Interviewer: The target is an oxidoreductase-like domain-containing protein from Comamonadaceae: MATPARAVDGESAQQMFLALQQRAANAGITLRNPPPEPTTCCGRGCNGCVWEGFLDAAEYWRQEALLQLQG

The starting nanobody is: EVQLVESGGGLVQPGRSLTLSCAASGFTSYYDLLGWYRQAPGKQRELVAAIFRERIDYADSVKGRFTISRDNAKNSIYLQMNSLRPEDTALYYCAKGYGYPGGRWSERYMTYWGQGTQVTVSS

Modelled complex:
């Protein structure tokens, strides 16, 4: 059973969230809600700060989920 | 859409206490970067206190006097300000961002800002 990799964009983040959420549900483990994906950029110019922050938050969530799923 | 609304500011004498509140209209996540900033007239905005997961940081000038906290059930964060001094006079902003990139604070990662609440400490 493959461990999902660190997310590198919104699509891989959502795939990682679903994979770990499904493993947790199968094990009867409750995970924290994952960080919500950004819906807009930071106003007049979308730059990497918003997505950098989201992907960083997603990695924190991933690490915590993996720890809860350790037998 | 996330909106942040600060409250609890006012005019107080030195040595007194105030509690600032920040209500978020949207859901706050455990993985949000949440913080209080302040800006005095003629000065640049500076970090006062921030919280990310279990980590809490304070500006040196407020350590031991101010306490940040959050209540995820109420989608709110708070700043308890004790032993207030005239130099704490400023417009206090609540801010929200994502993650903790690079393991350090930066205003650039704060995506949403409130309108601010004025705190004036005067004898």
């Amino acid at each position: 059973m493959a461990t999902p990799a660190r997310a590198v964009d919104g699509e891989s983040a959502q795939q990682m969230f679903l994979a770990l959420q499904q493993r947790a549900a199968n094990a009867g483990i409750t995970l924290r809600n994952p960080p919500p994906e950004p819906t807009t950029c930071c106003g007049r110019g979308c730059n990497g700060c918003v997505w950098e922050g989201f992907l960083d938050a997603a990695e924190y969530w991933r690490q915590e989920a993996l720890l809860q799923l350790q037998g | 859409e996330v909106q942040l609304v600060e409250s609890g500011g006012g005019l107080v004498q030195p040595g007194r206490s105030l509690t600032l509140s920040c209500a978020a209209s949207g859901f706050t996540s455990y993985y949000d970067l949440l913080g209080w900033y302040r800006q005095a007239p003629g000065k640049q905005r500076e970090l006062v206190a921030a919280i990310f997961r279990e980590r809490i940081d304070y500006a040196d000038s407020v350590k031991g006097r101010f306490t940040i906290s959050r209540d995820n059930a109420k989608n709110s964060i708070y700043l308890q300000m004790n032993s207030l001094r005239p130099e704490d006079t400023a417009l206090y902003y609540c801010a929200k961002g994502y993650g903790y990139p690079g393991g350090r604070w930066s205003e650039r990662y704060m995506t949403y800002w409130g309108q601010g609440t004025q705190v004036t400490v005067s004898s």

Designer: Every structure and change in binding described here is a computed prediction, not a measurement.

Interviewer: Numbering each chain sequentially, what happens with binder edits p.Tyr31Gln and p.Tyr109Arg?

Designer: The pair is predicted to be very harmful, so the starting design remains our template, the best so far. Its Tyr31, in CDR1, lies against target Arg32, Pro35, Tyr60 and Trp61 and hydrogen-bonds to Glu64. Its Tyr109, in CDR3, meets target Cys49 and hydrogen-bonds to Glu52. The mutant has no reliable pose, perhaps because these surfaces need a broad ring.

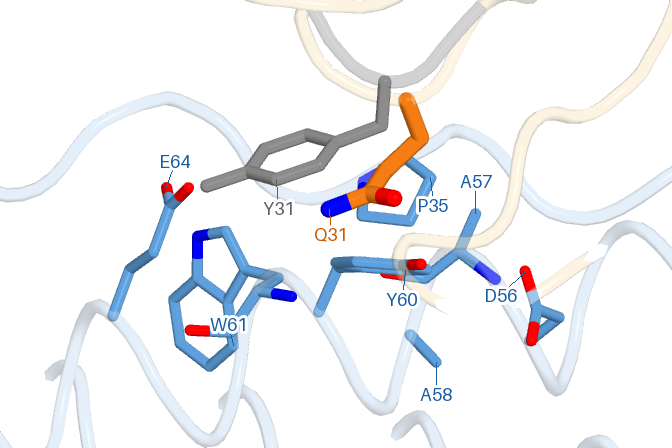
Edit p.Tyr31Gln near target Pro35, Tyr60, Trp61 and Glu64, with the old side chain gray, the new one orange and target residues blue. The close-ups each come from a single predicted structure, whose polar contacts are dashed; the description keeps to bonds found in a majority of the models.

Interviewer: What about p.Ser29Val?

Designer: The modelled interaction gets much weaker. In CDR1, Ser29 only grazes target Pro35 and Pro36, yet with valine the binder cannot be placed confidently. A branched side chain may fit poorly there, though so light a contact hardly explains the loss.

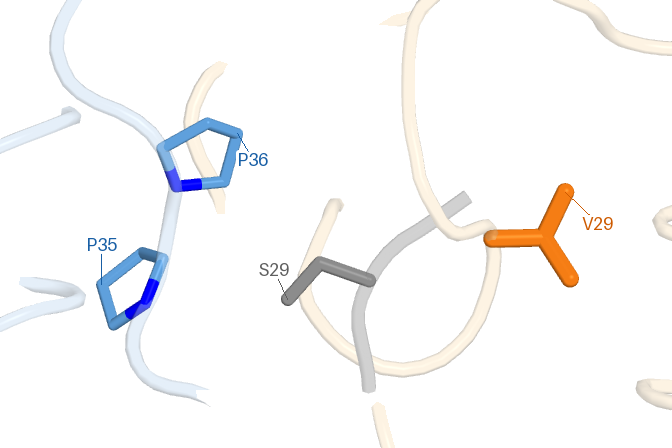
Edit p.Ser29Val beside target Pro35 and Pro36.

Interviewer: And p.Ser29Met, p.Tyr98Leu, p.Tyr100Leu and p.Tyr109Asn together?

Designer: They are predicted to be highly deleterious. The template's CDR3 sets Tyr98 against target Gly53 and Phe54, and Tyr109 against Cys49 and Glu52, while its Tyr100 makes a backbone hydrogen bond to target Asp56. No dependable pose remains. Stripping rings from this helical surface may be costly, but no edit is isolated.

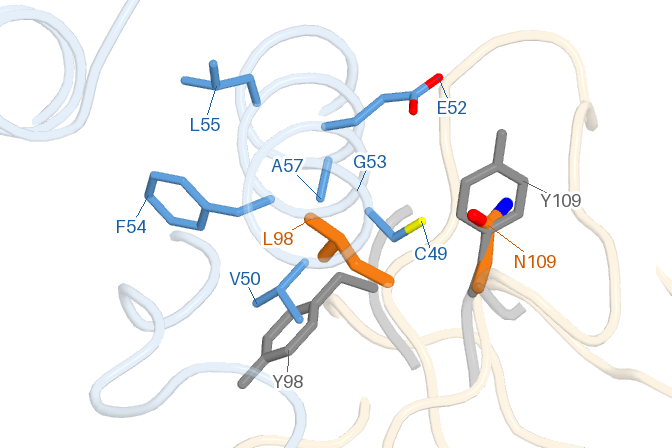
Edits p.Tyr98Leu and p.Tyr109Asn near target Cys49, Glu52, Gly53 and Phe54.

Interviewer: How do p.Tyr30Asp and p.Thr111Ala fare?

Designer: They are predicted to be beneficial, and this mutant becomes the template. Binder Tyr30 rested against target Arg32, and the negatively charged aspartate now forms a salt bridge with it. In CDR3, the smaller Ala111 only brushes target Val50, where threonine packed. Binder Ser29 and Phe52 also gain packing on target Pro36 and Ala57 respectively, although binder Arg53 comes near the like-charged Arg32. Either edit could account for the gain.

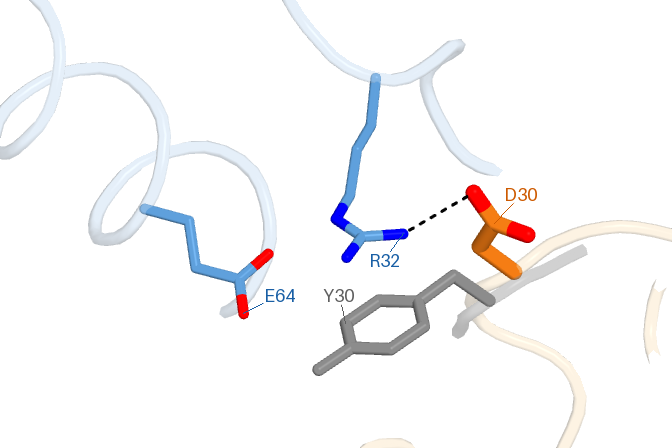
Edit p.Tyr30Asp with target Arg32 and Glu64.

Interviewer: What comes of p.Asp30Tyr, p.Tyr100Phe, p.Arg104Pro and p.Met110Val?

Designer: The predicted effect is positive, and all four pass into the template. Binder residue 30 trades its salt bridge for packing on target Arg32 again. In place of the earlier backbone hydrogen bond, Phe100 lies against target Asp56, Ala57 and Tyr60, a patch that may suit a nonpolar ring. Also in CDR3, Val110 now grazes target Val50, while position 104 still has no steady contact.

The pose shifts too, which further blurs the credit. Binder Tyr31 gains target Pro34 and Ala57 but loses Glu64, binder Tyr98 gains Pro35, and binder Phe52 leaves Ala57.

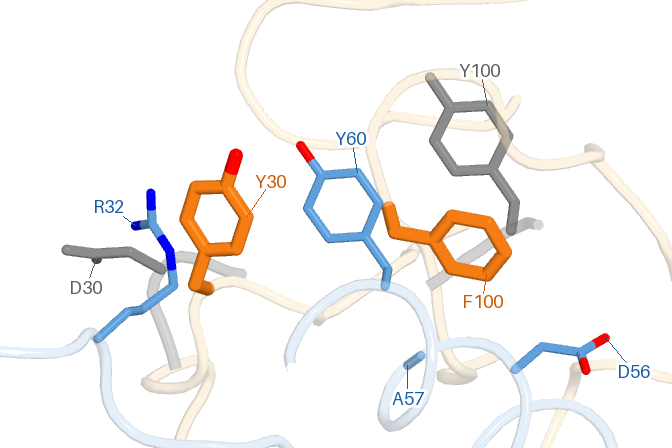
Edits p.Tyr100Phe and p.Asp30Tyr with target Arg32, Asp56, Ala57 and Tyr60.

Interviewer: Suppose we take p.Tyr30His, p.Asp32Leu, p.Tyr98Phe and p.Arg108Asp?

Designer: That set is predicted to be severely damaging, with no trustworthy pose. The template's Tyr98 hydrogen-bonds to the backbone of target Pro36, and phenylalanine lacks its hydroxyl. Binder Arg108 forms a salt bridge with target Glu52, which aspartate might repel. Both are plausible causes, though the two CDR1 edits may contribute.

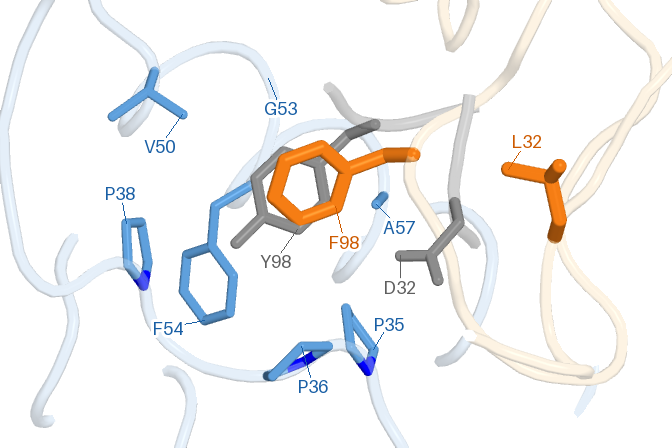
Edits p.Tyr98Phe and p.Asp32Leu with target Pro35, Pro36, Pro38 and Phe54.

Interviewer: What of p.Tyr30Asp, p.Tyr31Phe, p.Leu33Lys and p.Pro101Tyr?

Designer: The predicted effect is strongly negative, and the binder's placement becomes uncertain. Asp30 appeared in an improved mutant, so suspicion leans toward the others. Binder Tyr31 loses its hydroxyl, Pro101 gives way to a bulkier ring beside target Tyr60, and Leu33, which has no steady target contact, becomes charged, possibly disturbing the nanobody itself.

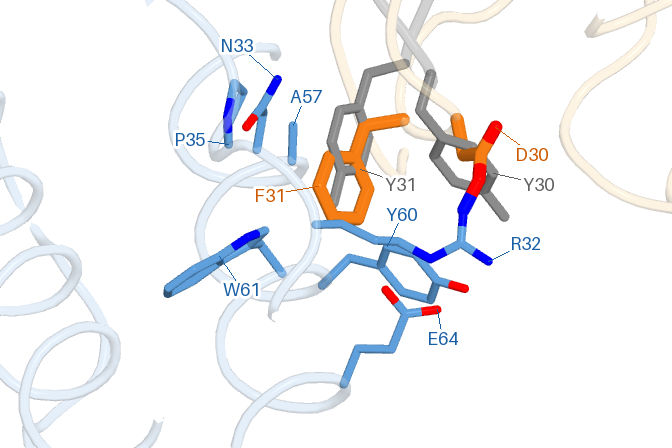
Edits p.Tyr31Phe and p.Tyr30Asp near target Arg32, Pro35 and Trp61.

Interviewer: And p.Tyr31Val with p.Val110Tyr?

Designer: The modelled interaction gets far weaker, and no clear pose emerges. Binder Tyr31 spans the target's loop at Arg32, Pro34 and Pro35 and its helix at Ala57 and Trp61. Valine is probably too short for that, though a bulky Tyr110 near target Val50 could also interfere.

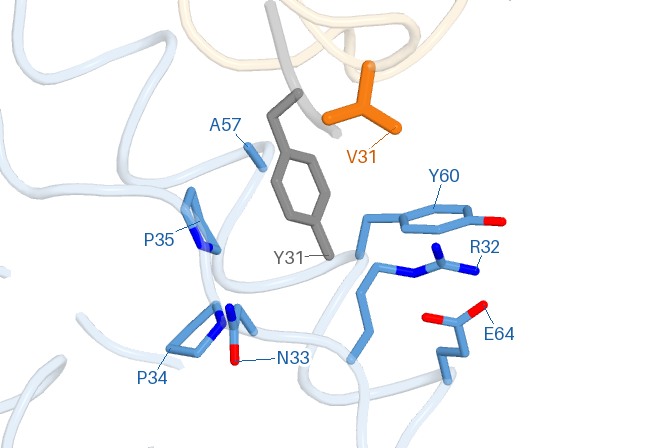
Edit p.Tyr31Val among target Arg32, Pro34, Pro35 and Ala57.

Interviewer: What does p.Pro101Gly do?

Designer: It is predicted to be very harmful. The template's Pro101 rests on target Tyr60, whereas the mutant has no reliable pose. Glycine removes the ring and frees the backbone, so I infer that proline supplies packing, CDR3 rigidity or both.

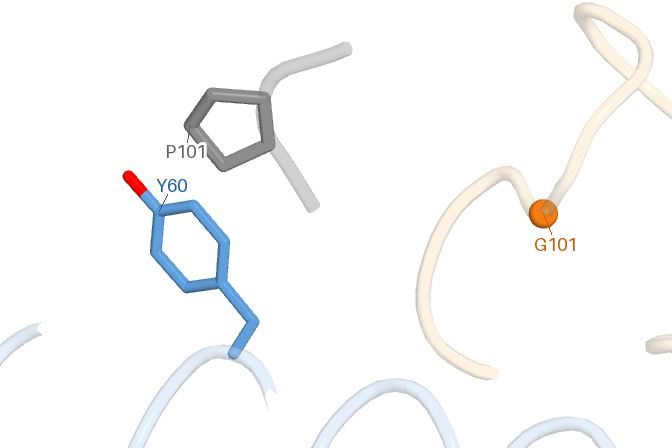
Edit p.Pro101Gly beside target Tyr60.

Interviewer: What does p.Phe27Tyr do?

Designer: It is predicted to be helpful and joins the template. Phe27, in CDR1, had no steady target contact, but tyrosine settles against target Pro36. The only addition is a hydroxyl, which may favor a ring position facing that proline.

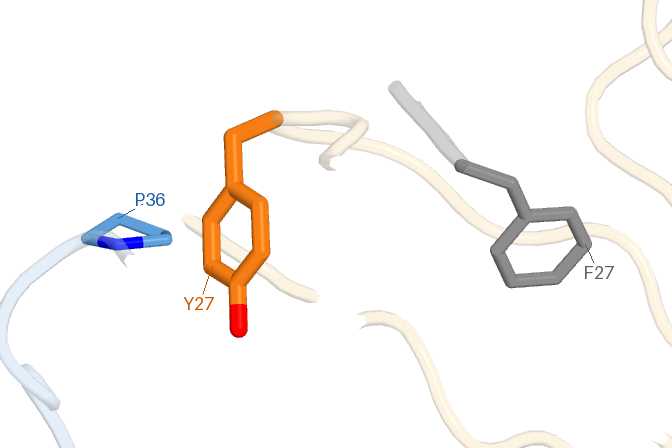
Edit p.Phe27Tyr beside target Pro36.

Interviewer: How about p.Phe100Tyr, p.Pro101Gly, p.Gly103Tyr and p.Val110Met?

Designer: Together they are predicted to be highly deleterious. Binder residue 100 keeps target Asp56 but loses Ala57 and Tyr60, and Gly101 scarcely reaches Tyr60. Met110 loses the light touch on target Val50, and position 103 makes no steady contact either way. Binder Tyr109 stops packing on target Asp56, and a regained hydrogen bond from binder Tyr31 to Glu64 does not compensate. Uncovering Tyr60 is a likely cause, consistent with p.Pro101Gly alone.

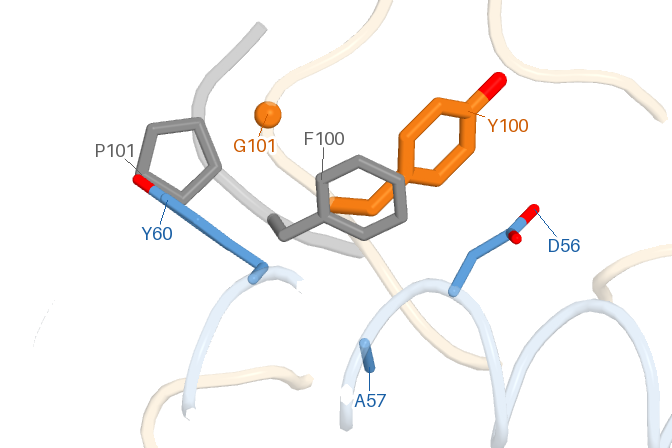
Edits p.Phe100Tyr and p.Pro101Gly with target Asp56, Ala57 and Tyr60.

Interviewer: And p.Tyr30Lys, p.Phe100Tyr, p.Pro101Leu and p.Arg108Thr?

Designer: The modelled interaction weakens greatly, leaving no credible pose. Lysine brings a positive charge to a position facing target Arg32, threonine cannot keep the salt bridge to target Glu52, and both binder residues covering Tyr60 change. Any of these could matter.

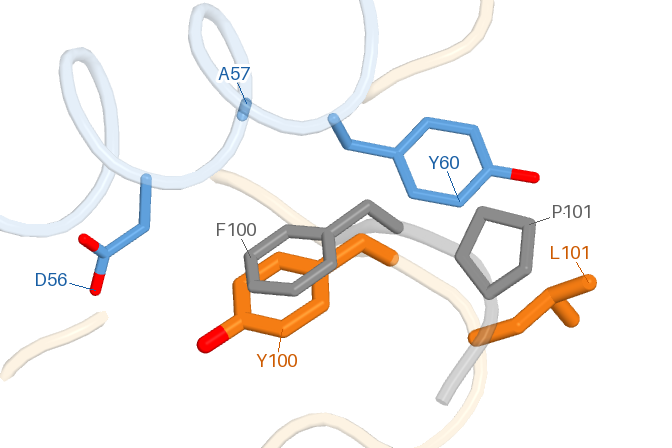
Edits p.Phe100Tyr and p.Pro101Leu near target Asp56, Ala57 and Tyr60.

Interviewer: What happens with p.Tyr27Trp and p.Phe100Trp?

Designer: They are predicted to be very damaging. The template's Tyr27 fits against target Pro36, and its Phe100 against Asp56, Ala57 and Tyr60. With tryptophans the pose is uncertain, suggesting that at least one site cannot accommodate a double ring.

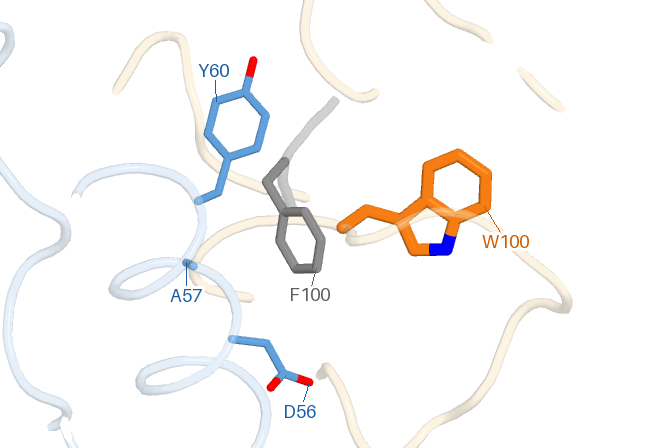
Edit p.Phe100Trp with target Asp56, Ala57 and Tyr60.

Interviewer: What about p.Tyr31Phe, p.Tyr98Phe, p.Tyr109Phe and p.Tyr112Phe?

Designer: The predicted effect is large and negative. In the template, Tyr98 hydrogen-bonds to the target's Pro36 backbone, Tyr109 to its Asp56, and Tyr112 to its Thr39, both backbone and side chain. The mutant keeps every ring but has no dependable pose, so some of the four hydroxyls probably matter, though I cannot say which.

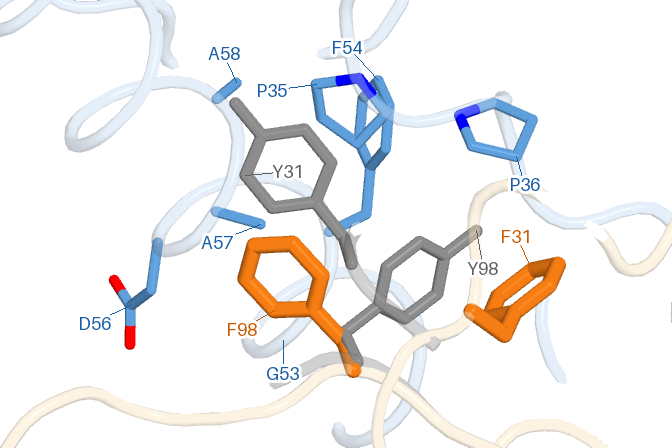
Edits p.Tyr98Phe and p.Tyr31Phe near target Pro35, Pro36, Phe54 and Ala57.

Interviewer: How do p.Tyr31Lys, p.Gly99Trp, p.Phe100His and p.Tyr112His fare?

Designer: They are predicted to be severely harmful, and the binder cannot be placed reliably. Lysine puts a like charge where Tyr31 met target Arg32, and the histidines offer smaller, polar rings to target Tyr60 and Thr39. Binder Gly99 has no steady contact, but tryptophan might distort CDR3. These effects cannot be separated.

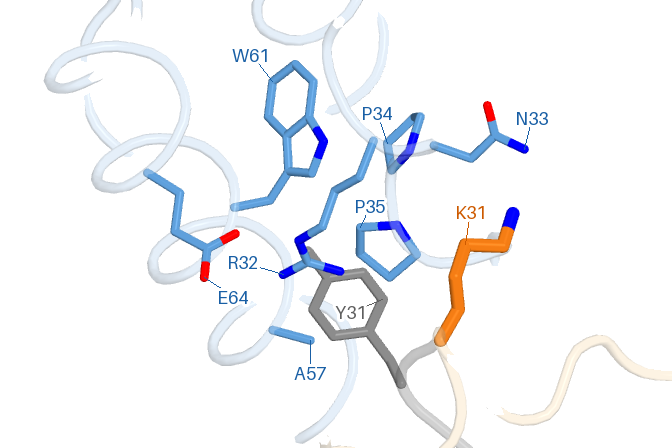
Edit p.Tyr31Lys among target Arg32, Pro34, Pro35 and Trp61.

Interviewer: And p.Tyr27Met, p.Tyr31Val, p.Pro101Arg and p.Arg108Phe?

Designer: Here the modelled interaction gets much weaker, with no clear pose. CDR1 gives up two rings that lay along target Pro34 to Pro36, while CDR3 gives up its proline on target Tyr60 and its charge opposite Glu52. The damage may be spread across several sites.

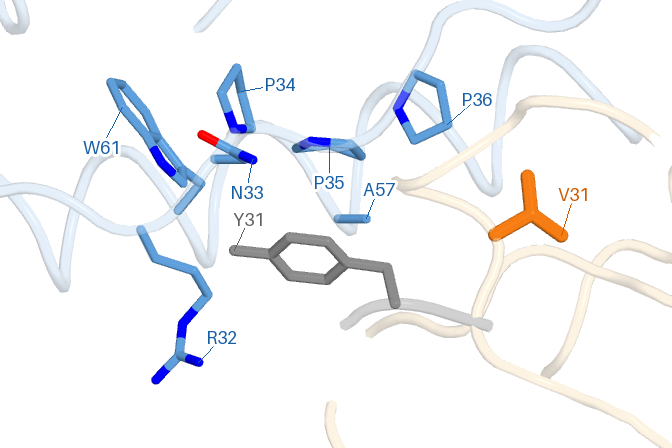
Edit p.Tyr31Val near target Arg32, Pro34, Pro35 and Trp61.

Interviewer: What comes of p.Tyr30Asp, p.Phe100Tyr, p.Pro101Tyr and p.Arg108Asn?

Designer: The combination is predicted to be strongly deleterious. Binder Asp30 could in principle pair with target Arg32 again, but no trustworthy pose shows it. Neutral asparagine cannot form a salt bridge with target Glu52, and the packing on Tyr60 is probably disturbed as well.

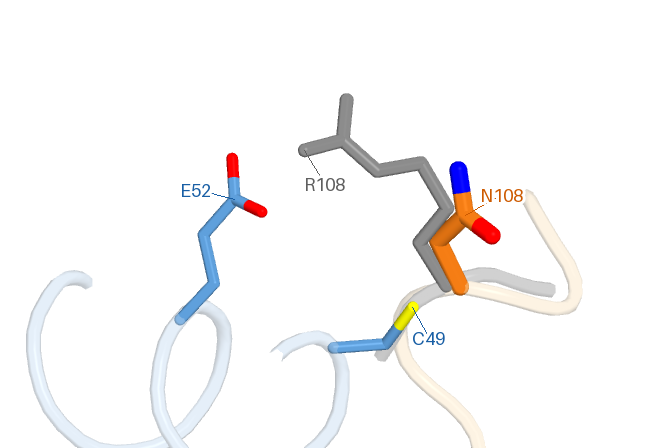
Edit p.Arg108Asn with target Cys49 and Glu52.

Interviewer: How about p.Ser29Gln?

Designer: It is predicted to be harmful, though less drastically. Glutamine lies against target Pro36 as serine did, but binder Tyr27 loses its contact with that proline. Together with the valine result, this suggests that position 29 suits a small side chain.

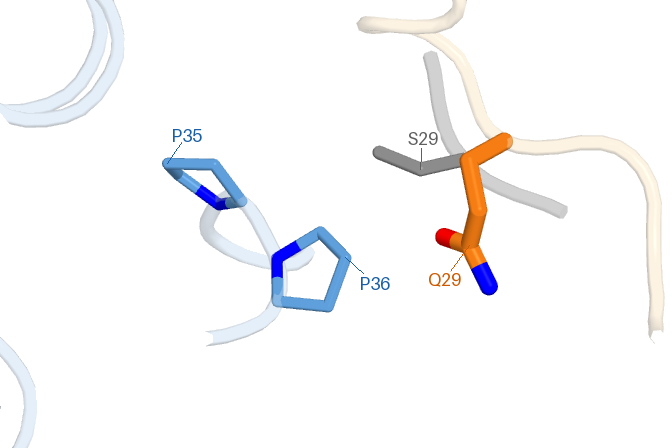
Edit p.Ser29Gln beside target Pro35 and Pro36.

Interviewer: What of p.Tyr30Gln, p.Tyr31Val, p.Phe100Val and p.Arg108Met?

Designer: The predicted effect is sharply negative, and the pose is unresolved. The binder loses aromatic rings facing target Arg32, Trp61 and Tyr60, and methionine has much of arginine's length but no charge for target Glu52. Lost packing and lost charge pairing may both contribute.

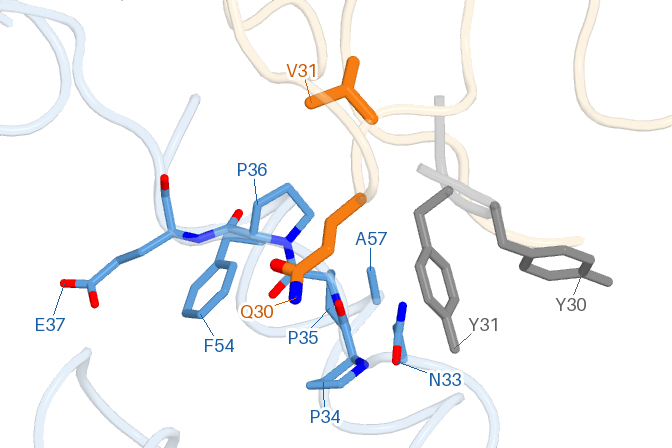
Edits p.Tyr31Val and p.Tyr30Gln near target Pro34, Pro35, Pro36 and Ala57.

Interviewer: Which design ranks highest overall?

Designer: The template carrying p.Phe27Tyr, p.Tyr100Phe, p.Arg104Pro, p.Met110Val and p.Thr111Ala. Its modelled interaction is far stronger than the starting design's, and its interface is predicted with moderate confidence.

Its sequence is: EVQLVESGGGLVQPGRSLTLSCAASGYTSYYDLLGWYRQAPGKQRELVAAIFRERIDYADSVKGRFTISRDNAKNSIYLQMNSLRPEDTALYYCAKGYGFPGGPWSERYVAYWGQGTQVTVSS

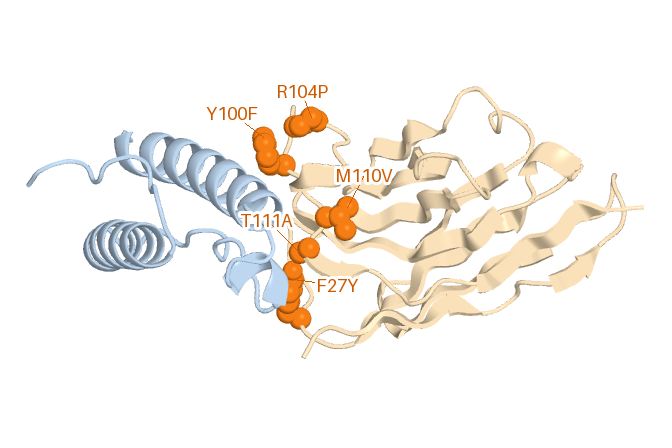
The whole final complex, with the target pale blue, the binder pale orange and side chains that differ from the start as orange spheres.

Interviewer: So what does this target want from a binder?

Designer: The predictions favor aromatic rings along its proline-rich loop and neighboring helix. In CDR1, that means Tyr27 on target Pro36, a small Ser29 beside it, and Tyr31 reaching from loop to helix. Binder position 30 meets target Arg32, and both tyrosine and aspartate appear there in improved mutants.

In CDR3, they favor Phe100 and a rigid Pro101 over target Tyr60, a positive Arg108 opposite target Glu52, and tyrosines at 98, 109 and 112 to hydrogen-bond with the target's Pro36 backbone, Asp56 and Thr39 respectively.

They disfavor enlarging binder Ser29, replacing Pro101, swapping the contact rings for aliphatic side chains or tryptophan, stripping the tyrosine hydroxyls together, and removing the charge at 108. Only positions 27, 29 and 101 have support from single edits, and the rest is inferred from contacts and combinations.